User: What surface does this minibinder cover on its target, the Phage ABA sandwich domain-containing protein from Streptomyces?

Target: MTAPDRVVVWLREAMDAAWRDAEAATSGPWHVTEYVAGSDYGFDAGVGTAPGEVDVVGHGYEGGGCERVQDARHIVRHNPHAVLRRIAADRELLDWGNWPGGGPDSRDAYEWAVRLLAEGWGWTEETT

Starting binder: MSRRSYADLTPAERRRDRRERIRRIALRLIEIKREAQAARERGGPDAAAELARLRQRFRRVLQ

Structure prediction before any mutation:
Amino acid sequence: MTAPDRVVVWLREAMDAAWRDAEAATSGPWHVTEYVAGSDYGFDAGVGTAPGEVDVVGHGYEGGGCERVQDARHIVRHNPHAVLRRIAADRELLDWGNWPGGGPDSRDAYEWAVRLLAEGWGWTEETT
Amino acid sequence: MSRRSYADLTPAERRRDRRERIRRIALRLIEIKREAQAARERGGPDAAAELARLRQRFRRVLQ
Repeated sequence: MTAPDRVVVWLREAMDAAWRDAEAATSGPWHVTEYVAGSDYGFDAGVGTAPGEVDVVGHGYEGGGCERVQDARHIVRHNPHAVLRRIAADRELLDWGNWPGGGPDSRDAYEWAVRLLAEGWGWTEETT
Repeated sequence: MSRRSYADLTPAERRRDRRERIRRIALRLIEIKREAQAARERGGPDAAAELARLRQRFRRVLQ
């Protein structure tokens, strides 16, 4: 197996794992629910499937949530639907590049683009 | 003598020129992927047609 083939295989496996996690997660749009300062065990925010809800990230019987609202905002930005759309686009880059034509510069450019994509997913020289 | 032909480039200049071409091609491919992601996020009745046009543009870049 060539080095570029190893990157593609690794990337597809990483995307498949992330896809399964996103499909299993609580669906629907996610929202930040900000708590009143100092009233909920030192947490600033939760995450829910509707405004005011905390059914994704919230306090249980003993408390819980995000210490910082910024963490809740980050979680919401990367909700399951956003992840699935990203993976679908990344998979299409791999599938669309399965083209028999093109010169060596185009093929090198495609391989470089796939490497950059894989590095964004967490691929490193040590994973080879 | 104001324009240089490919034959006038040094080996180092040729390697730099090729790397720049490769970078430009890769950036175009990445931009098409970003547009495909945006089309999927918008959805609606036009999404399939948008993705088909993006796929064709992607293939043209690879040619």

Expert: It covers a mostly helical face, where the target's L93, W96, A109, Y110, W112 and A113 form a largely nonpolar patch. Charged target residues flank it, with R85, D90 and E92 toward one end and D105 and D108 toward the other. The binder lays two helices across this face. It ends at position 63, so higher numbers always belong to the target. All structures and effects on binding here are computed, not measured.

User: What does I22V do in the binder's first helix?

Expert: It is expected to enhance affinity, and this design becomes the current lead. Valine packs against target D105, D108 and A109, just as isoleucine does. The contacts don't explain the gain, though a smaller side chain may fit more comfortably.

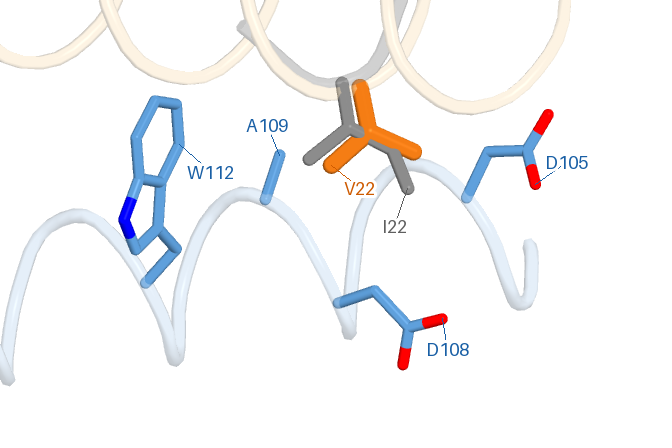
I22V beside target D105, D108, A109 and W112, with the old side chain gray, the new one orange and target residues blue. Throughout, dashed lines are the polar contacts of just the one model drawn; the text follows the consensus of the predictions, so the two can differ.

User: And adding I25M, a turn along?

Expert: The predicted effect is strongly positive, so the current lead now carries both edits. Methionine keeps isoleucine's contacts with target D105 and A109 and also reaches S106. Elsewhere, binder R19 and V22 gain W112 and L29 gains A113, while F58 loses Y110. The flexible, unbranched chain may let the whole helix settle better.

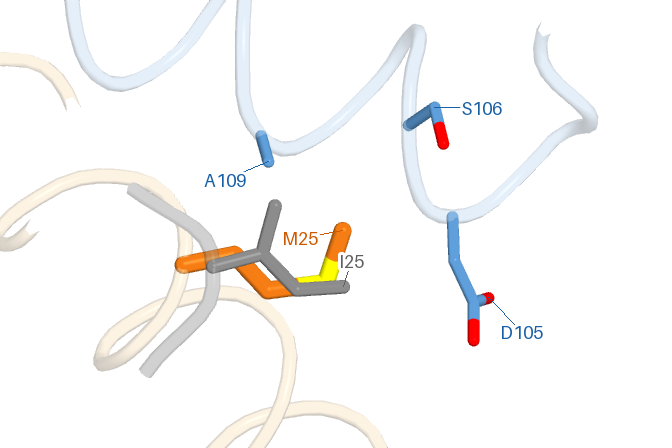
I25M with target D105, S106 and A109.

User: What about A26Y next door?

Expert: It comes out far behind in the prediction. Alanine nestles against target A109, W112 and A113, whereas the tyrosine design cannot be placed reliably. The helices probably approach too closely here to admit a ring.

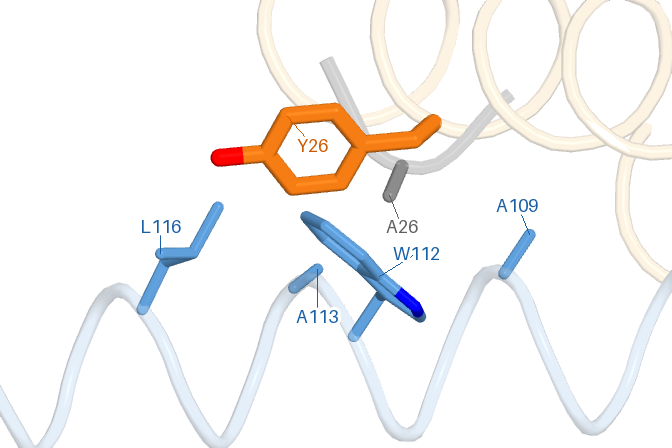
A26Y with target A109, W112, A113 and L116.

User: How does Q37W fare, later in that helix?

Expert: It is computed to be unfavorable. Glutamine lies against target R86 and A89, and tryptophan retains only R86, perhaps because its rigid rings cannot follow the same path along the surface.

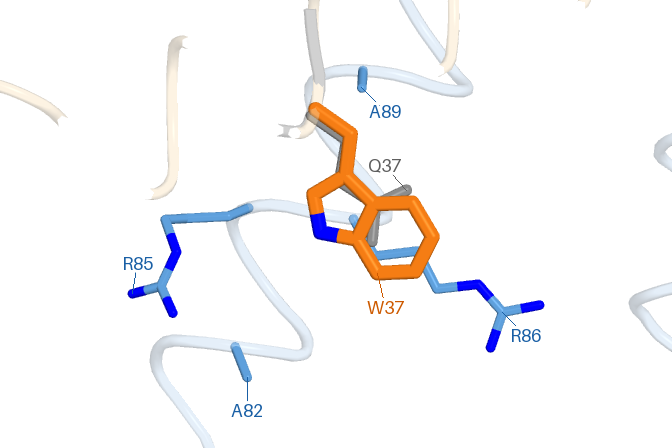
Q37W near target A82, R85, R86 and A89.

User: What happens with L29V, in mid-helix?

Expert: This edit is expected to reduce affinity sharply. Valine keeps leucine's contact with target A113 and adds L93, while binder F58 and L62 both pick up Y110. Those additions leave the drop unexplained. Valine's shorter reach or lower helix propensity could be responsible.

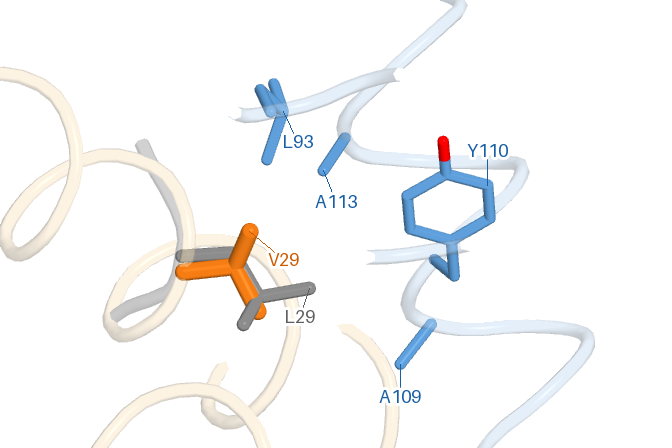
L29V among target L93, A109, Y110 and A113.

User: And its neighbor, with I30T?

Expert: That design is far inferior by the score. Isoleucine rests on target A113, which threonine only grazes. The edit likely weakens the packing while putting a hydroxyl into nonpolar surroundings.

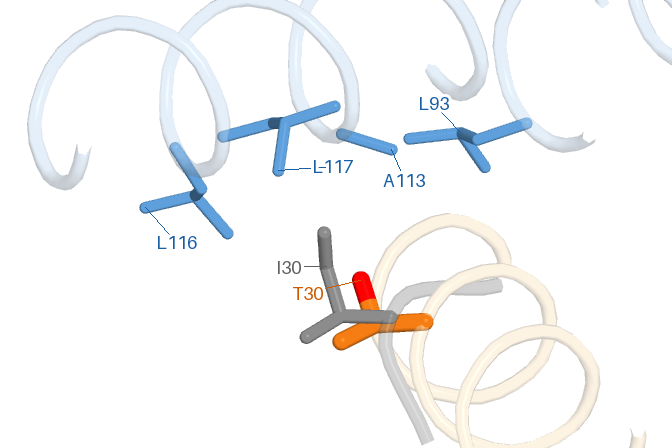
I30T with target L93, A113, L116 and L117.

User: What does L62A do at the end of the second helix?

Expert: Its predicted effect is strongly negative. Leucine packs against target G97 and S106, and its backbone hydrogen-bonds to S106. Alanine merely brushes G102 and S106. Binder V61 supplies a backbone bond to S106 instead, but L54 loses W96, suggesting that leucine's bulk helps seat this helix.

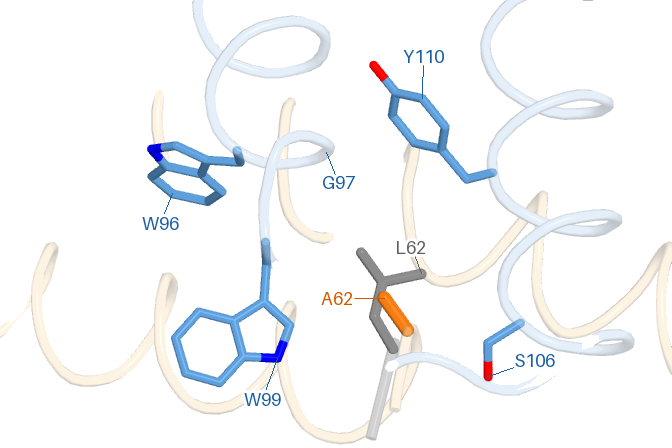
L62A with target W96, G97, W99, S106 and Y110.

User: Back at position 22, how does V22Y compare?

Expert: It is computed to be highly unfavorable, so valine stays. In the current lead, valine fits among target D105, D108, A109 and W112; with tyrosine, no trustworthy arrangement emerges. Since valine also beats isoleucine, space here appears limited.

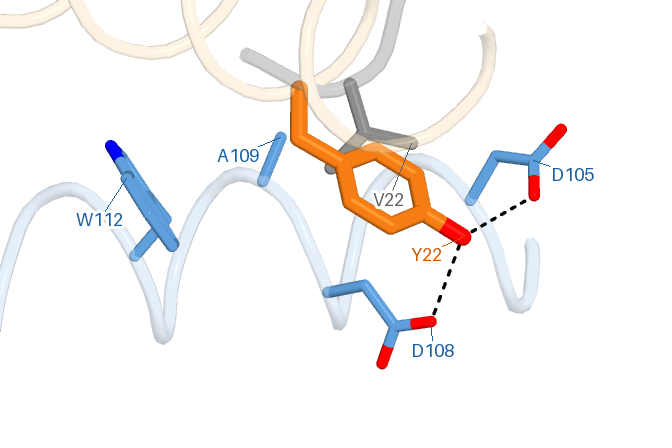
V22Y beside target D105, D108, A109 and W112.

User: What about R23K?

Expert: The prediction is essentially unchanged, and the edit is not kept. Both residues lean on target W112, so either long, positively charged chain seems adequate beside that ring.

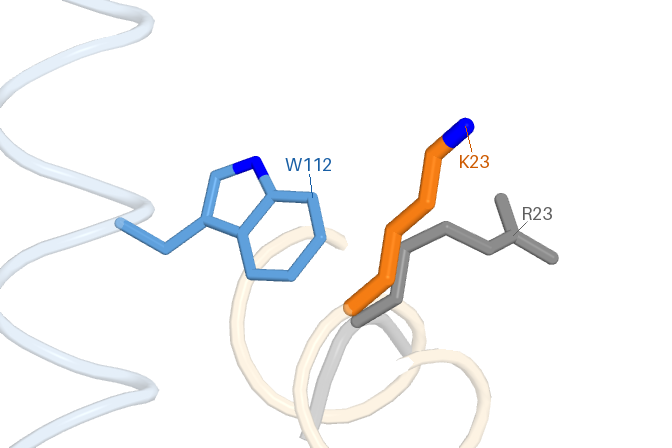
R23K next to target W112.

User: And R21Y, in the same stretch?

Expert: It comes out about level in the prediction, and arginine stays. A salt bridge to target D105 gives way to tyrosine packing on that residue, while binder M25 loses its D105 contact. The new packing may offset the losses, or the bridge may contribute little.

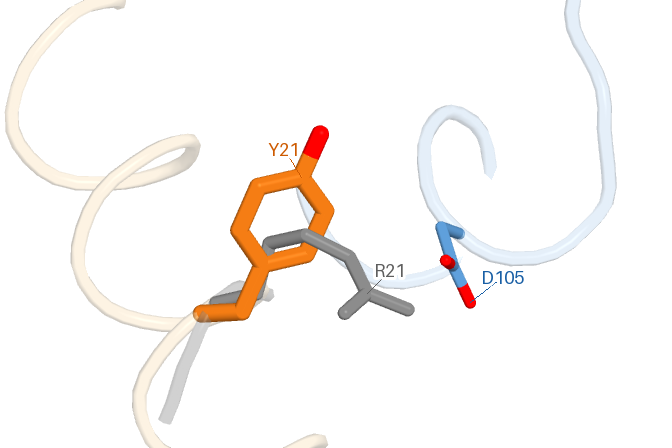
R21Y next to target D105.

User: How does E41W do, at the far end of the first helix?

Expert: It is expected to reduce affinity. Glutamate and tryptophan both pack against target R85, so the contacts give no clear reason. A negative charge plausibly suits that arginine better than a large neutral ring system.

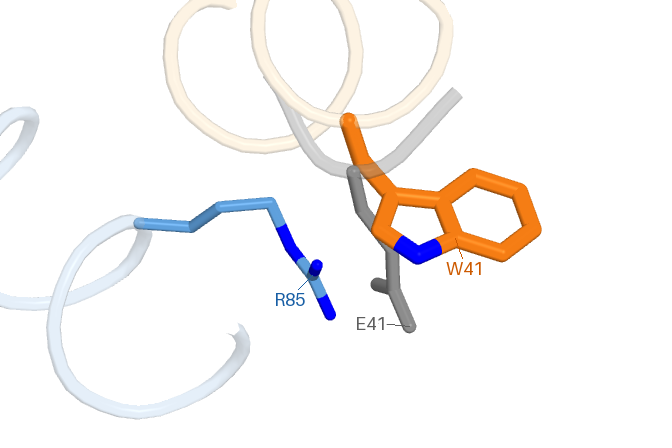
E41W beside target R85.

User: What follows from F58H in the second helix?

Expert: The design falls far behind in the prediction. Phenylalanine spans target L93, W96 and G97, while histidine holds only W96. A smaller, more polar ring seems a poor match for this hydrophobic patch.

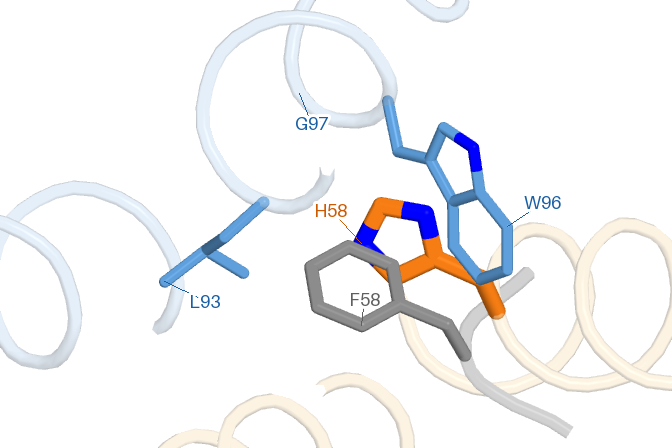
F58H with target L93, W96 and G97.

User: And Q63K, at the binder's tail?

Expert: The computed effect is neutral, and glutamine remains. It skims target W99 and S106, and lysine skims only S106. With so little contact, neither probably contributes much.

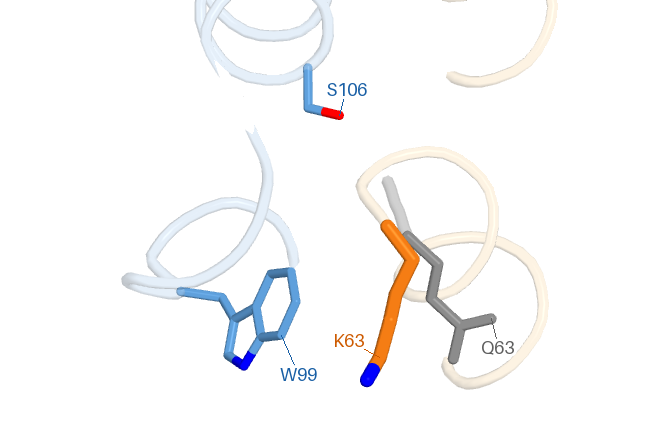
Q63K near target W99 and S106.

User: What does L27F do in the first helix?

Expert: It roughly ties with the current lead by the score and is not adopted. Leucine hardly reaches target L116, whereas phenylalanine packs against it. Extra contact at this apparently peripheral spot brings no clear predicted benefit.

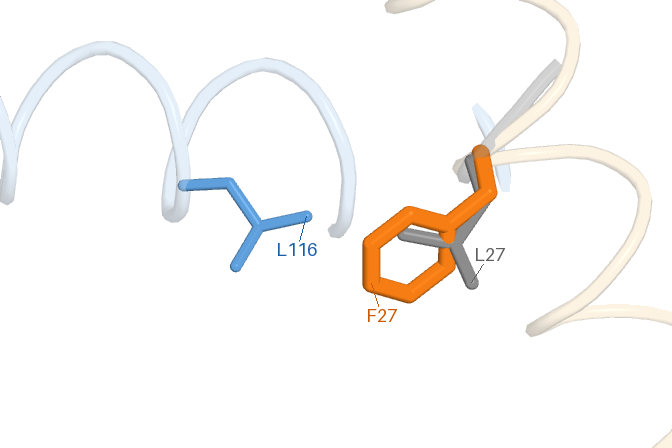
L27F beside target L116.

User: Returning to position 37, what about Q37N?

Expert: The predicted effect is negative. Asparagine, one carbon shorter, loses target R86 and scarcely meets A89, although binder K33 gains L117. Both this edit and Q37W give up packing on A89, which suggests glutamine's length and shape suit the site.

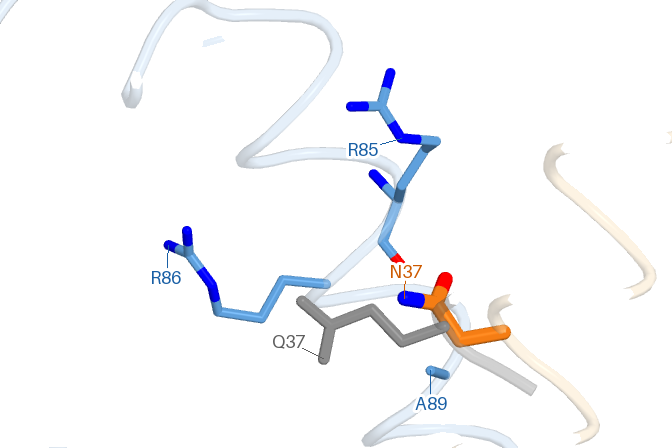
Q37N with target R85, R86 and A89.

User: How does R40Y fare, a turn farther on?

Expert: It is computed to be favorable and joins the current lead. Arginine packs against target A88 and E92, forming a salt bridge with the latter. Tyrosine touches both, hydrogen-bonds to E92, and also covers R85 and A89. Elsewhere, binder F58 trades G97 for Y110, and R59 gains a hydrogen bond to the W96 backbone. Broader packing with a retained polar link may outweigh the lost salt bridge.

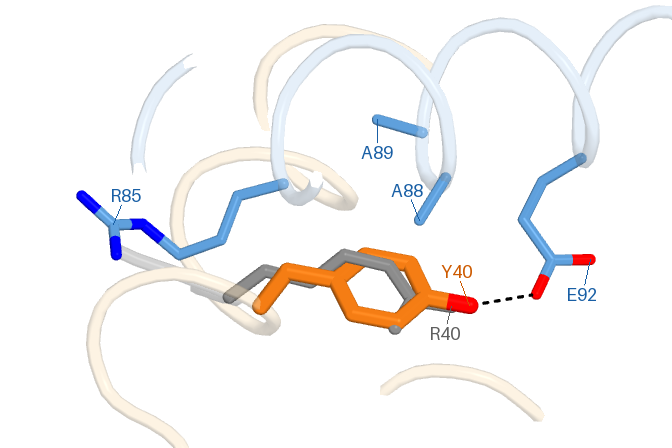
R40Y with target R85, A88, A89 and E92.

User: On that design, what does K33W do in the same helix?

Expert: It is expected to reduce affinity greatly. Lysine lies along target A89, D90 and L93 and forms a salt bridge with D90. Tryptophan hydrogen-bonds to D90, keeps L93 and reaches L117, but gives up A89 and the charge pair. Binder L29 gains A109 and Q37 bonds to D90, while R19 loses W112 and A26 loses A113. The missing charge, a helix shifted by the added bulk, or both could be to blame.

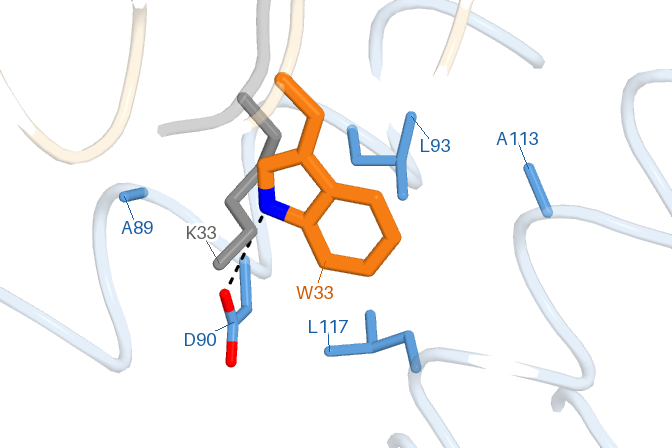
K33W among target A89, D90, L93, A113 and L117.

User: And R59L in the second helix?

Expert: Predicted affinity is about the same, so arginine stays. Leucine preserves the packing on target W99 but loses the hydrogen bond to the W96 backbone, and binder A36 also loses W96. That bond appears dispensable.

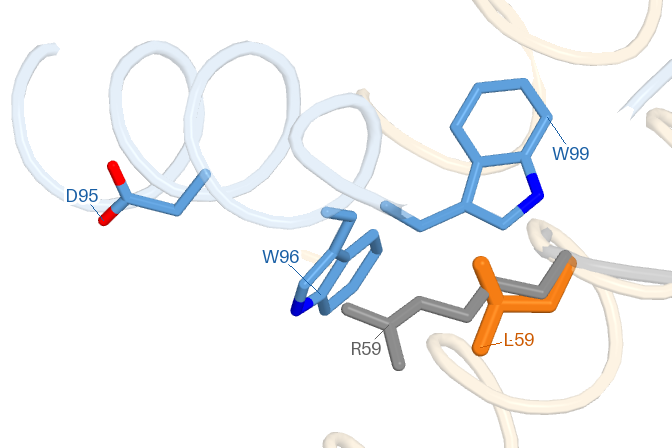
R59L near target D95, W96 and W99.

User: Which design is best overall?

Expert: The one carrying I22V, I25M and R40Y. It is far superior to the start by the score, and its interface is predicted with confidence.

Final binder: MSRRSYADLTPAERRRDRRERVRRMALRLIEIKREAQAAYERGGPDAAAELARLRQRFRRVLQ

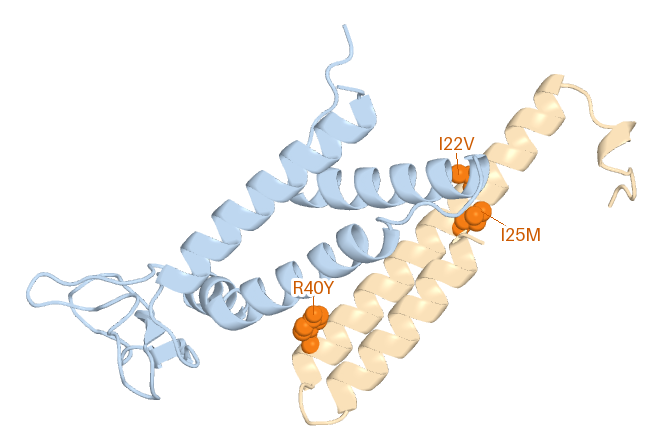
The final complex, with the target pale blue, the binder pale orange, and the side chains from I22V, I25M and R40Y as orange spheres.

User: So what does this target want from a binder?

Expert: The predictions favor compact side chains facing target A109 and W112, namely valine at binder position 22 and alanine at 26, with a flexible methionine at 25 reaching S106. They favor substantial nonpolar residues along the rest of the core: binder L29 and I30 against A113, F58 against L93 and W96, and L62 beside W99 and S106.

Toward the other end of the site, they prefer packing combined with polar chemistry. Binder K33 pairs with target D90, Q37 spans R86 and A89, Y40 covers the helix surface while bonding to E92, and E41 sits by R85. Binder positions 21, 23, 27, 59 and 63 each tolerate the one alternative tried.

The predictions argue most strongly against large rings at 22, 26 and 33, and against smaller or more polar replacements at 29, 30, 58 and 62. They also disfavor tryptophan at 37 or 41 and a shorter amide at 37.